# Nanobody contacts with a TusA helix and strand

A site made of helices beside exposed strands poses a mixed chemical problem. Basic side chains need polar partners, hydrophobic patches need covering, and free backbone groups must trade water for well-aligned hydrogen bonds. Here the site belongs to a TusA family sulfurtransferase from Chlorobium, and the binder is a nanobody. All structures are computer predictions, and every effect is calculated from their interfaces rather than measured.

Target sequence: MKTLRRLFLANHDIAYTLDVQGISCPANAVRVKAAVGELKDGELLEVLVDEGEAVLRVARTLKDSGYRIVKVEPREQGLSVIVSKK

Starting nanobody: QVQLVESGGGLVQAGGSLRLSCAASGLSFSISTMGWFRQAPGKEREFVAAIDMLDDTKYADSVKGRFTISRDNSKNTQYLQMNSLKPEDTAVYYCAAVNYAREMTLGTVDYWGQGTQVTVSS

Predicted starting complex, target first:
């Protein structure tokens, strides 16, 4: 069975992609929280974020704020975090 | 190819301690949820402990306060420190891994280790 990512290769459910790579904590998490606040039901946000402290801060902020992390995948550089409102 | 290799099992007297290790390869360890299940003879495999990429932990009620799960991303290895062991902890312990986005349950685990025997004598 193909992964969910492969079923959505065009990423047609993603409303926004926000790139916070190179932005230090906590500014990266503040930008992510503002972006998810604009999500409507059924929309997805893709966050591009550095590995290490950055992804941990972003993921913690999303979890504590009640947003659902749908997927975390490695990229050539950094990570892709897919977020839904839930 | 994903491999999960357990070590550290053995025979220990009640009240004793053991530390299990699980070295992982072939998966994105730092963004996985790692955990342990156990299976005693004649019983179903049951959840013991899990640790996710945020270091949030979950434990079965029967082991809370006695077992501690941890991980070291630099070694792609997770650990289970088992203290105050009881004869009812006797089981084969299995390393398990699942994508962070899913809760670790018997039905959601993506990869299993081969198991390591823990025997607690009275």
């Amino acid at each position: 069975m193909k992964t969910l990512r492969r079923l959505f290769l065009a990423n047609h459910d993603i409303a926004y992609t926000l790139d916070v790579q190179g932005i230090s904590c906590p500014a990266n998490a503040v930008r992510v929280k503002a972006a998810v606040g604009e999500l409507k039901d059924g929309e997805l946000l893709e966050v591009l974020v550095d590995e290490g402290e950055a992804v941990l801060r972003v993921a913690r902020t999303l979890k504590d704020s009640g947003y659902r992390i749908v997927k975390v995948e490695p990229r050539e550089q950094g990570l892709s975090v897919i977020v839904s409102k839930k | 190819q994903v491999q999960l290799v357990e070590s550290g099992g053995g025979l220990v007297q009640a009240g004793g301690s053991l530390r299990l290790s699980c070295a992982a390869s072939g998966l994105s360890f730092s963004i996985s949820t790692m955990g342990w299940f156990r299976q005693a003879p004649g019983k179903e495999r049951e959840f013991v402990a899990a640790i996710d990429m945020l270091d949030d932990t979950k434990y079965a009620d029967s082991v809370k306060g006695r077992f501690t799960i941890s991980r070291d991303n630099s070694k792609n290895t997770q650990y289970l420190q088992m203290n105050s062991l009881k004869p009812e902890d006797t089981a084969v312990y299995y390393c398990a891994a699942v994508n962070y986005a899913r809760e670790m349950t018997l039905g959601t685990v993506d990869y299993w280790g081969q198991g390591t025997q823990v025997t607690v004598s009275s």

Numbering is sequential along each chain, with no antibody scheme. Target residues are labelled as such; all others are the binder's. Each design is compared with the parent sequence, the best so far.

Initially, I31 in CDR1 lies against target V72 and L79. In CDR2, M53 touches target V72, L54 covers a helix, and D52 and D56 pair with that helix's basic side chains.

## CDR3 and the target strand

The first design is Y100->S/A101->L/R102->E. Y100 rests on target V72, A101 grazes target I69, and R102 has no stable partner. Predicted binding is much stronger, and this becomes the parent sequence.

The binder shifts. S100 meets target V70, L101 lies against target I69 and hydrogen-bonds to it backbone to backbone, and E102 touches target V70 while forming a salt bridge with target R68. Backbone bonds also join N99 to target V72 and G107 to target L4, and V98 reaches target R5. Strand-like pairing and better charge matching probably both help, though no single replacement can be credited.

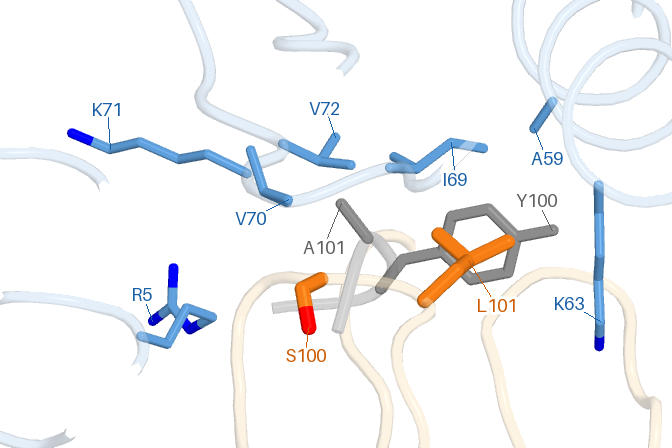
Y100->S/A101->L near target I69, V70 and V72, with the old binder superimposed on the new pose; old side chains are gray, new ones orange and target residues blue. These views use one predicted model apiece and draw its polar contacts as dashes; a bond that most other predictions lack is treated as absent in the text.

## The CDR2 helix contact and the CDR3 flanks

D52->I/L54->E/S100->L alters the salt bridge to target K63, the leucine covering target L56, A59 and R60, and the serine beside target V70. The modelled interaction gets much weaker. No reliable arrangement emerges, so any explanation is tentative, but a carboxylate should suit that partly hydrophobic patch poorly.

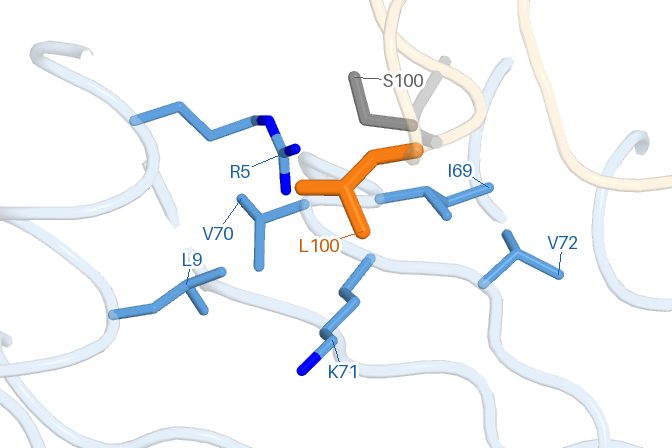
S100->L overlaid on the parent pose, near target I69, V70 and V72.

In D52->S/T108->G/Y111->W, the original residues pair with target K63, brush target R5 and hydrogen-bond to target R6, respectively. Predicted binding is essentially unchanged, and the parent stays. S52 and W111 have no steady partners, and G108 only skims the target. S100 gains target R5, while the D56 bridge to target K63, the V98 contact and the G107 backbone bond disappear. Those links, like the D52 bridge, appear dispensable in this setting.

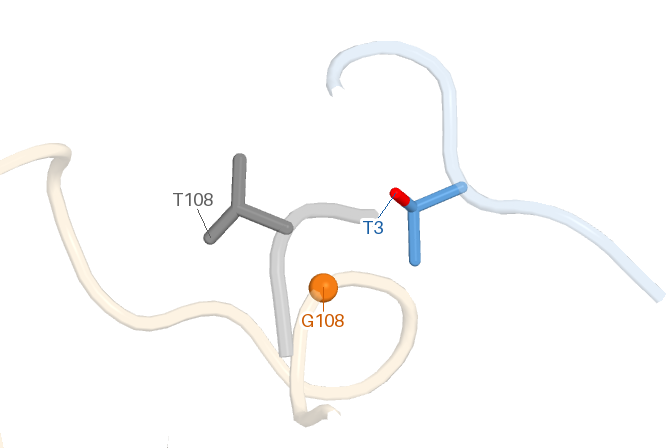
T108->G beside target T3.

Next comes D52->N/G107->S/D110->S. D52 pairs with target K63, G107 bonds to the target L4 backbone, and D110 engages target T3 and forms salt bridges with target R5 and R6. The combination is computed to be strongly unfavorable, and the binder's placement becomes uncertain. Since serine at 52 was tolerated, suspicion falls more on losing the D110 charge or the glycine's flexibility.

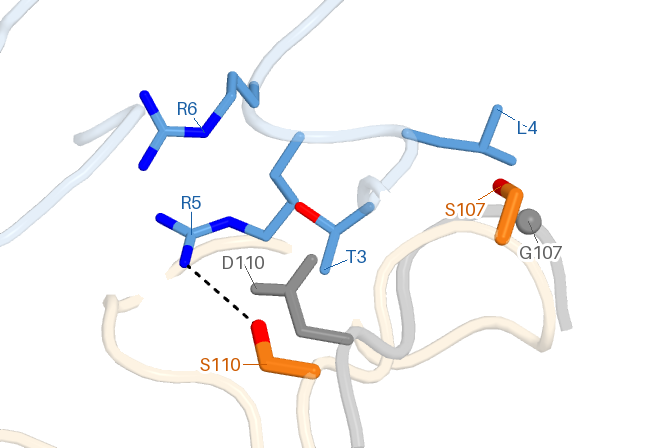
D110->S/G107->S with target T3, L4, R5 and R6.

N99->K/G107->E/Y111->E replaces residues that hydrogen-bond to target V72, L4 and R6, respectively. Predicted binding is far weaker. The binder moves, K99 scarcely reaches the strand, and neither new glutamate finds a partner. E102 gains a bridge to target K86, but the backbone bonds of positions 99 and 101 are gone, suggesting that a new ion pair cannot make up for strand pairing.

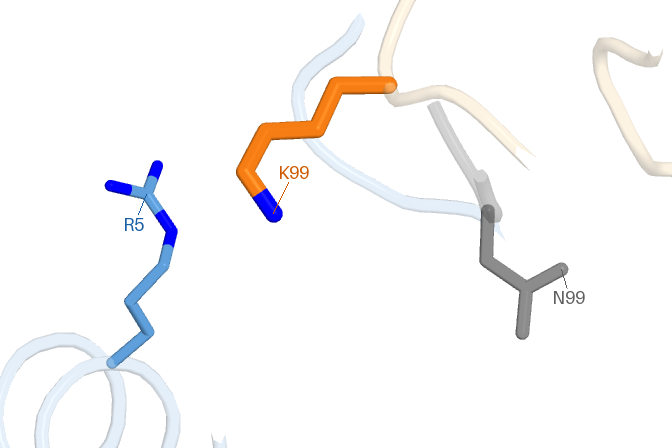
N99->K near target R5, with the old binder superimposed on the new pose.

With D52->Q/L101->V/D110->L, the affected contacts are those to target K63, target I69, and target T3, R5 and R6. The modelled interaction weakens sharply. In a shifted pose, Q52 and L110 are unengaged, V101 merely grazes the strand, and N99 loses its backbone bond. Leucine cannot replace an acid's pairing with arginines, which may contribute.

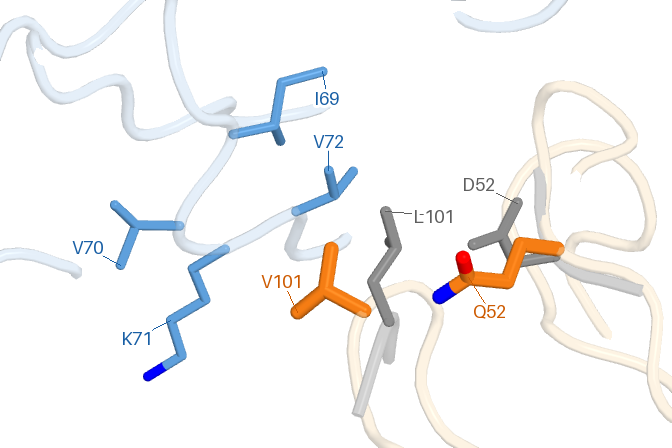
L101->V/D52->Q with target I69 to V72, the old binder superimposed on the new pose.

L54->Y/S100->I/G107->R changes the residues meeting the target's L56–R60 patch, V70 and L4 backbone. This is computed to be highly unfavorable, with no dependable binding geometry. Each replacement adds bulk, so crowding is plausible, and the arginine may also be repelled by the basic first helix.

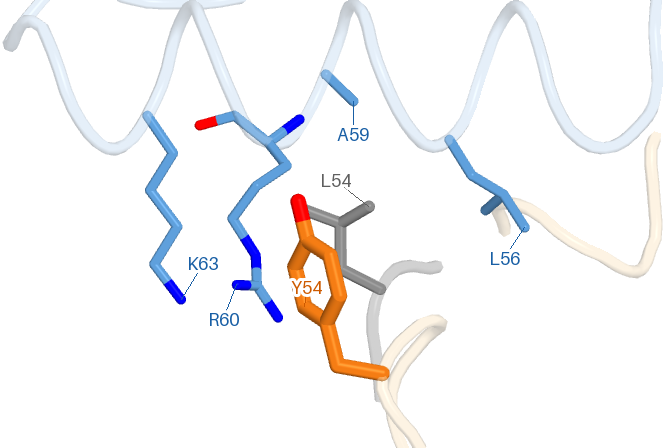
L54->Y against target L56, A59, R60 and K63.

## The CDR1 rim and the strand edge

Neither residue replaced in S28->A/K58->E has a steady target contact. Predicted binding is stronger, and both replacements enter the parent sequence. A28 now rests against target P74, and I31 adds target E73. A methyl group suits proline's nonpolar ring. E58 remains unpaired, although its charge could help at a distance from this basic surface.

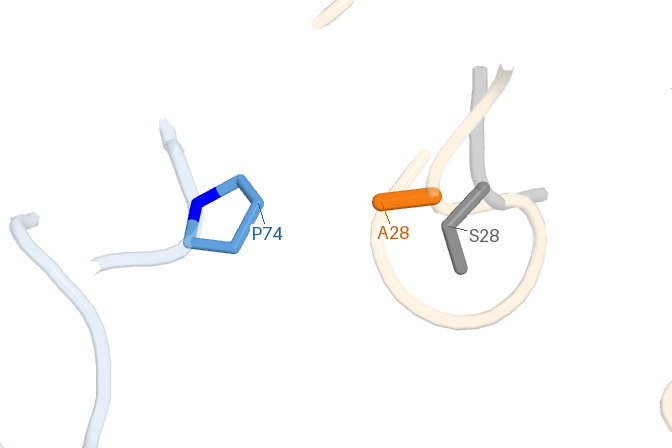
S28->A beside target P74.

N99->D/E102->Q concerns the backbone bond to target V72 and the glutamate engaging target R68 and V70. The modelled interaction becomes much weaker. D99 forms a salt bridge with target K71, but positions 99 and 101 lose their backbone bonds and neutral Q102 hardly touches the strand. Again, a new ion pair apparently fails to compensate.

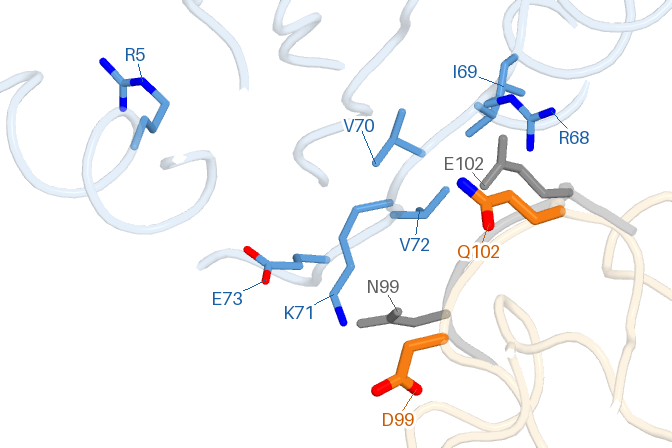
N99->D/E102->Q along target R68 to E73.

D52->W/N99->W/T108->E replaces the partners of target K63 and V72 and a light contact with target R5. Predicted binding drops steeply, and the complex cannot be modelled with confidence. The large indoles may be hard to accommodate.

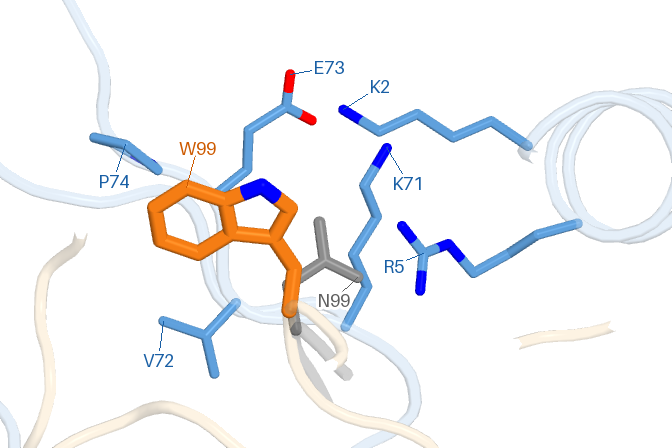
N99->W near target R5, K71 and V72.

In N99->Y/S100->D, the starting residues are neighbors contacting target V72 and V70. The pair is computed to be very unfavorable. Y99 only brushes target V72, D100 lies against target K71, and the L101 backbone bond and A28 contact vanish. Side-chain changes seem able to disturb backbone pairing along the loop.

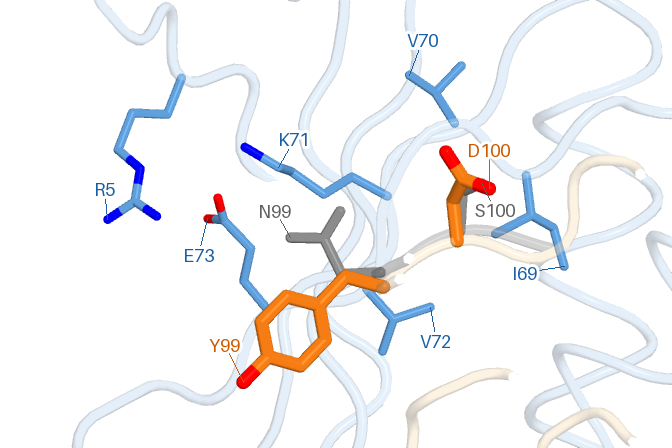
S100->D/N99->Y beside target R5 and I69 to E73.

D55->G/E58->D/N99->D combines two positions lacking stable contacts with the one bonded to target V72. Predicted binding is again much weaker. G55 and D58 stay unengaged, D99 makes only glancing contacts, and L101 loses its bond to target I69. That loss recurs with aspartate at 99, implicating it despite its similar size to asparagine.

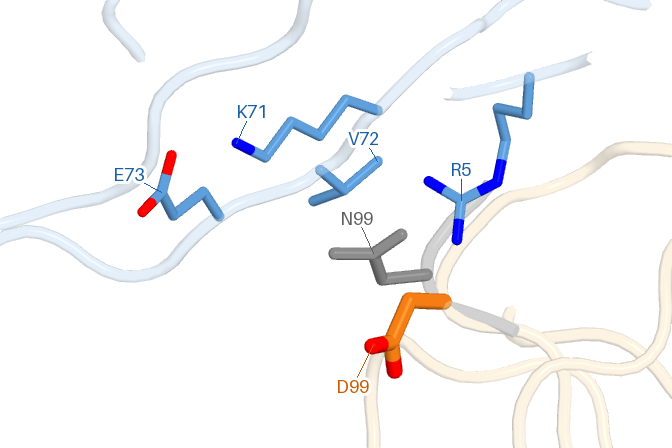
N99->D with target R5, K71 and V72.

## Across both helices and the strand

L54->G/N99->W/D110->S changes the leucine covering target L56, A59, R60 and K63, the partner of target V72, and the acid bridging target R5 and R6. The modelled interaction is far weaker, with no well-defined pose. Lost hydrophobic cover, added bulk and lost charge could each be responsible.

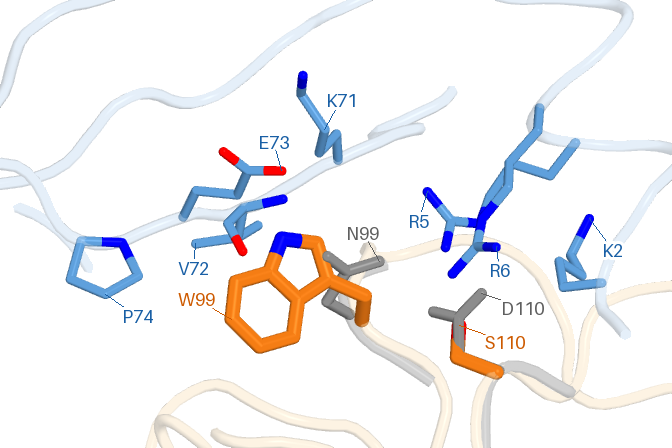
N99->W/D110->S overlaid on the parent pose, near target R5, R6 and V72.

For N99->W/T108->Y/D110->W, the original contacts are the target V72 bond, a slight touch on target R5, and the bridges to target R5 and R6. Computation finds this strongly unfavorable and leaves the binder's position unresolved. Aromatic rings can associate with arginine, but here they probably crowd the loop while removing a charge pair.

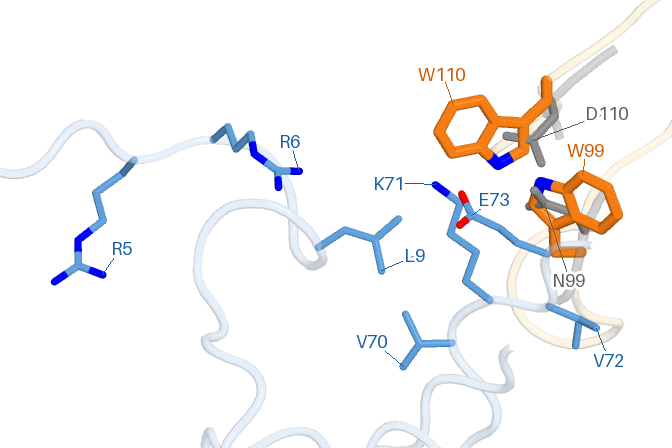
N99->W/D110->W with target R5, R6 and V70 to E73.

## Interface margins and loop side chains

In S32->R/V98->S/E103->P, only V98 originally touches the target, lightly, at R5. Predicted binding holds about level, so the parent is kept. R32 skims target P74, S98 still brushes target R5, and P103 has no partner. I31 gains target P74 and S100 bonds to the target I69 backbone, but A28 loses target P74, I31 loses E73 of the target, and S100 loses target V70. Gains and losses may cancel.

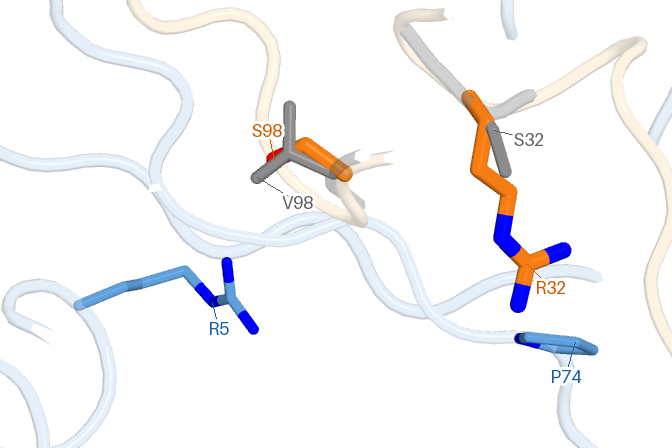
V98->S/S32->R near target R5 and P74.

E102->D/T108->R alters the acid engaging target R68 and V70 and the threonine grazing target R5. The modelled interaction is little changed, and neither replacement is retained. D102 keeps both partners, while R108 sits near the like charge of target R68. Either acid length seems workable at 102.

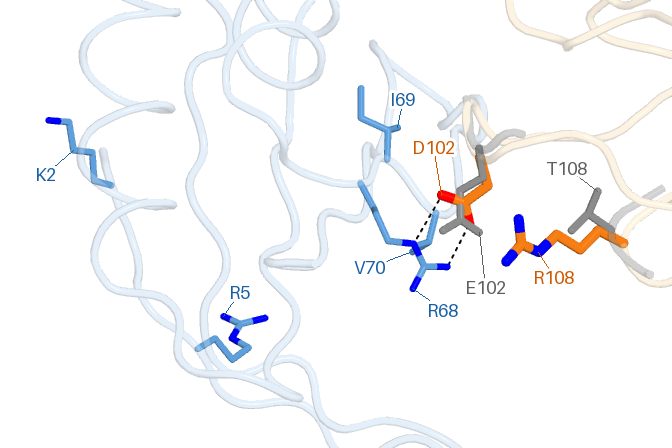
E102->D/T108->R with target R5, R68 and V70.

I31->L/N99->I/L101->Y replaces the isoleucine against target V72, E73 and L79, and the residues backbone-bonded to target V72 and I69. Predicted binding is much weaker. L31 keeps similar hydrophobic contacts, and Y101 touches target I69 and hydrogen-bonds to target K63. Both backbone bonds to the strand are missing, however, which is the likelier cause.

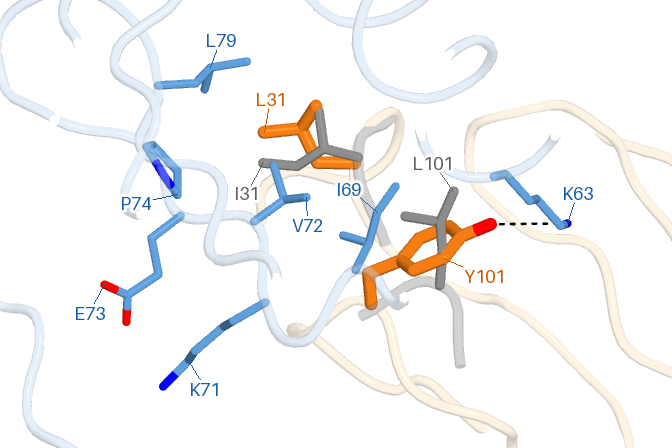
I31->L/L101->Y with target K63, I69, V72 and L79.

D52->N/D56->N/G107->S involves the acids paired with target K63 and, for D56, target R60, plus a glycine now just skirting target T3 to R5. The design is computed to be highly unfavorable and has no trustworthy pose. Neutralizing both acids may cost too much, but serine at 107 is also suspect.

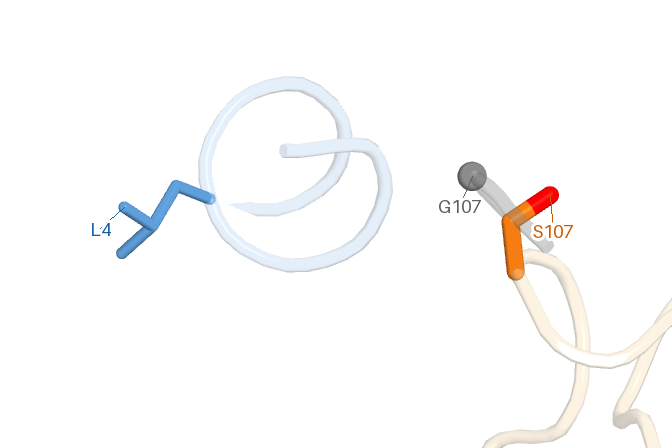
G107->S beside target L4.

S32->Y/D55->R/E103->P changes residues with no steady target partners. The modelled interaction gets stronger, and all three replacements are carried forward. None makes a stable contact itself, yet N99 adds a hydrogen bond to the target V72 backbone, and S100 bonds to the target I69 backbone and touches target R5. That S100 bond also appeared in the other P103 design, so proline may help shape CDR3, though its effect is not isolated.

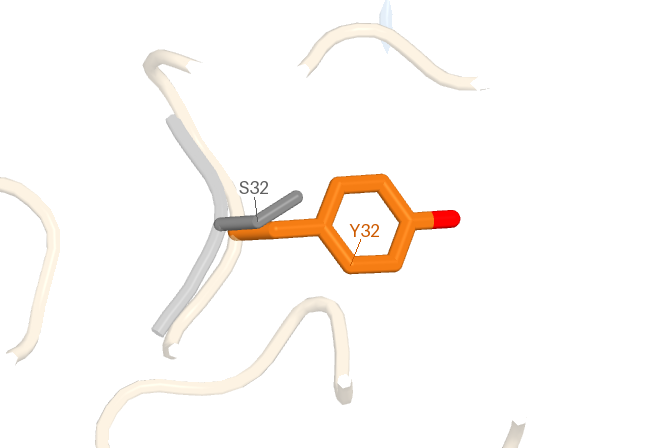
S32->Y, with no target residue close enough to be drawn.

## What the target wants

That last design is the best overall, with a confidently modelled interface and much stronger predicted binding than the start. It carries S28->A/S32->Y/D55->R/K58->E/Y100->S/A101->L/R102->E/E103->P.

Final nanobody: QVQLVESGGGLVQAGGSLRLSCAASGLAFSIYTMGWFRQAPGKEREFVAAIDMLRDTEYADSVKGRFTISRDNSKNTQYLQMNSLKPEDTAVYYCAAVNSLEPMTLGTVDYWGQGTQVTVSS

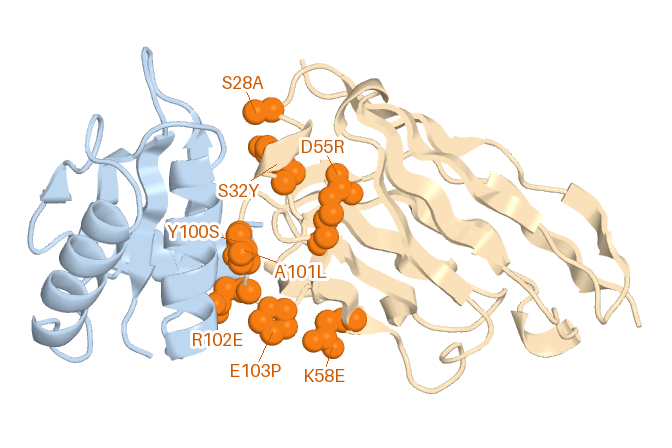
The whole final complex, with the target pale blue, the binder pale orange and side chains that differ from the start as orange spheres.

Above all, the predictions favor CDR3 pairing with the target strand from R68 to V72. This uses asparagine at 99, a small neutral serine at 100, leucine at 101 against target I69, and an acid at 102 facing target R68. Every much weaker design with an interpretable pose loses the backbone bonds at 99 and 101.

Around that core, the models favor acids opposite basic helices: D110 for target R5 and R6, and D56 for target R60 and K63, with D52 more expendable. Nonpolar contacts come from L54 by target L56 and A59, M53 by target V55, I31 by target V72 and L79, and A28 by target P74. Glycine at 107 sits against the target L4 backbone, whereas positions 108 and 111 tolerate some change.

Because replacements always come in groups, these preferences remain inferences. The predictions argue against replacing N99, L54 or G107, enlarging S100, neutralizing D110, or trading strand pairing for a new side-chain bond.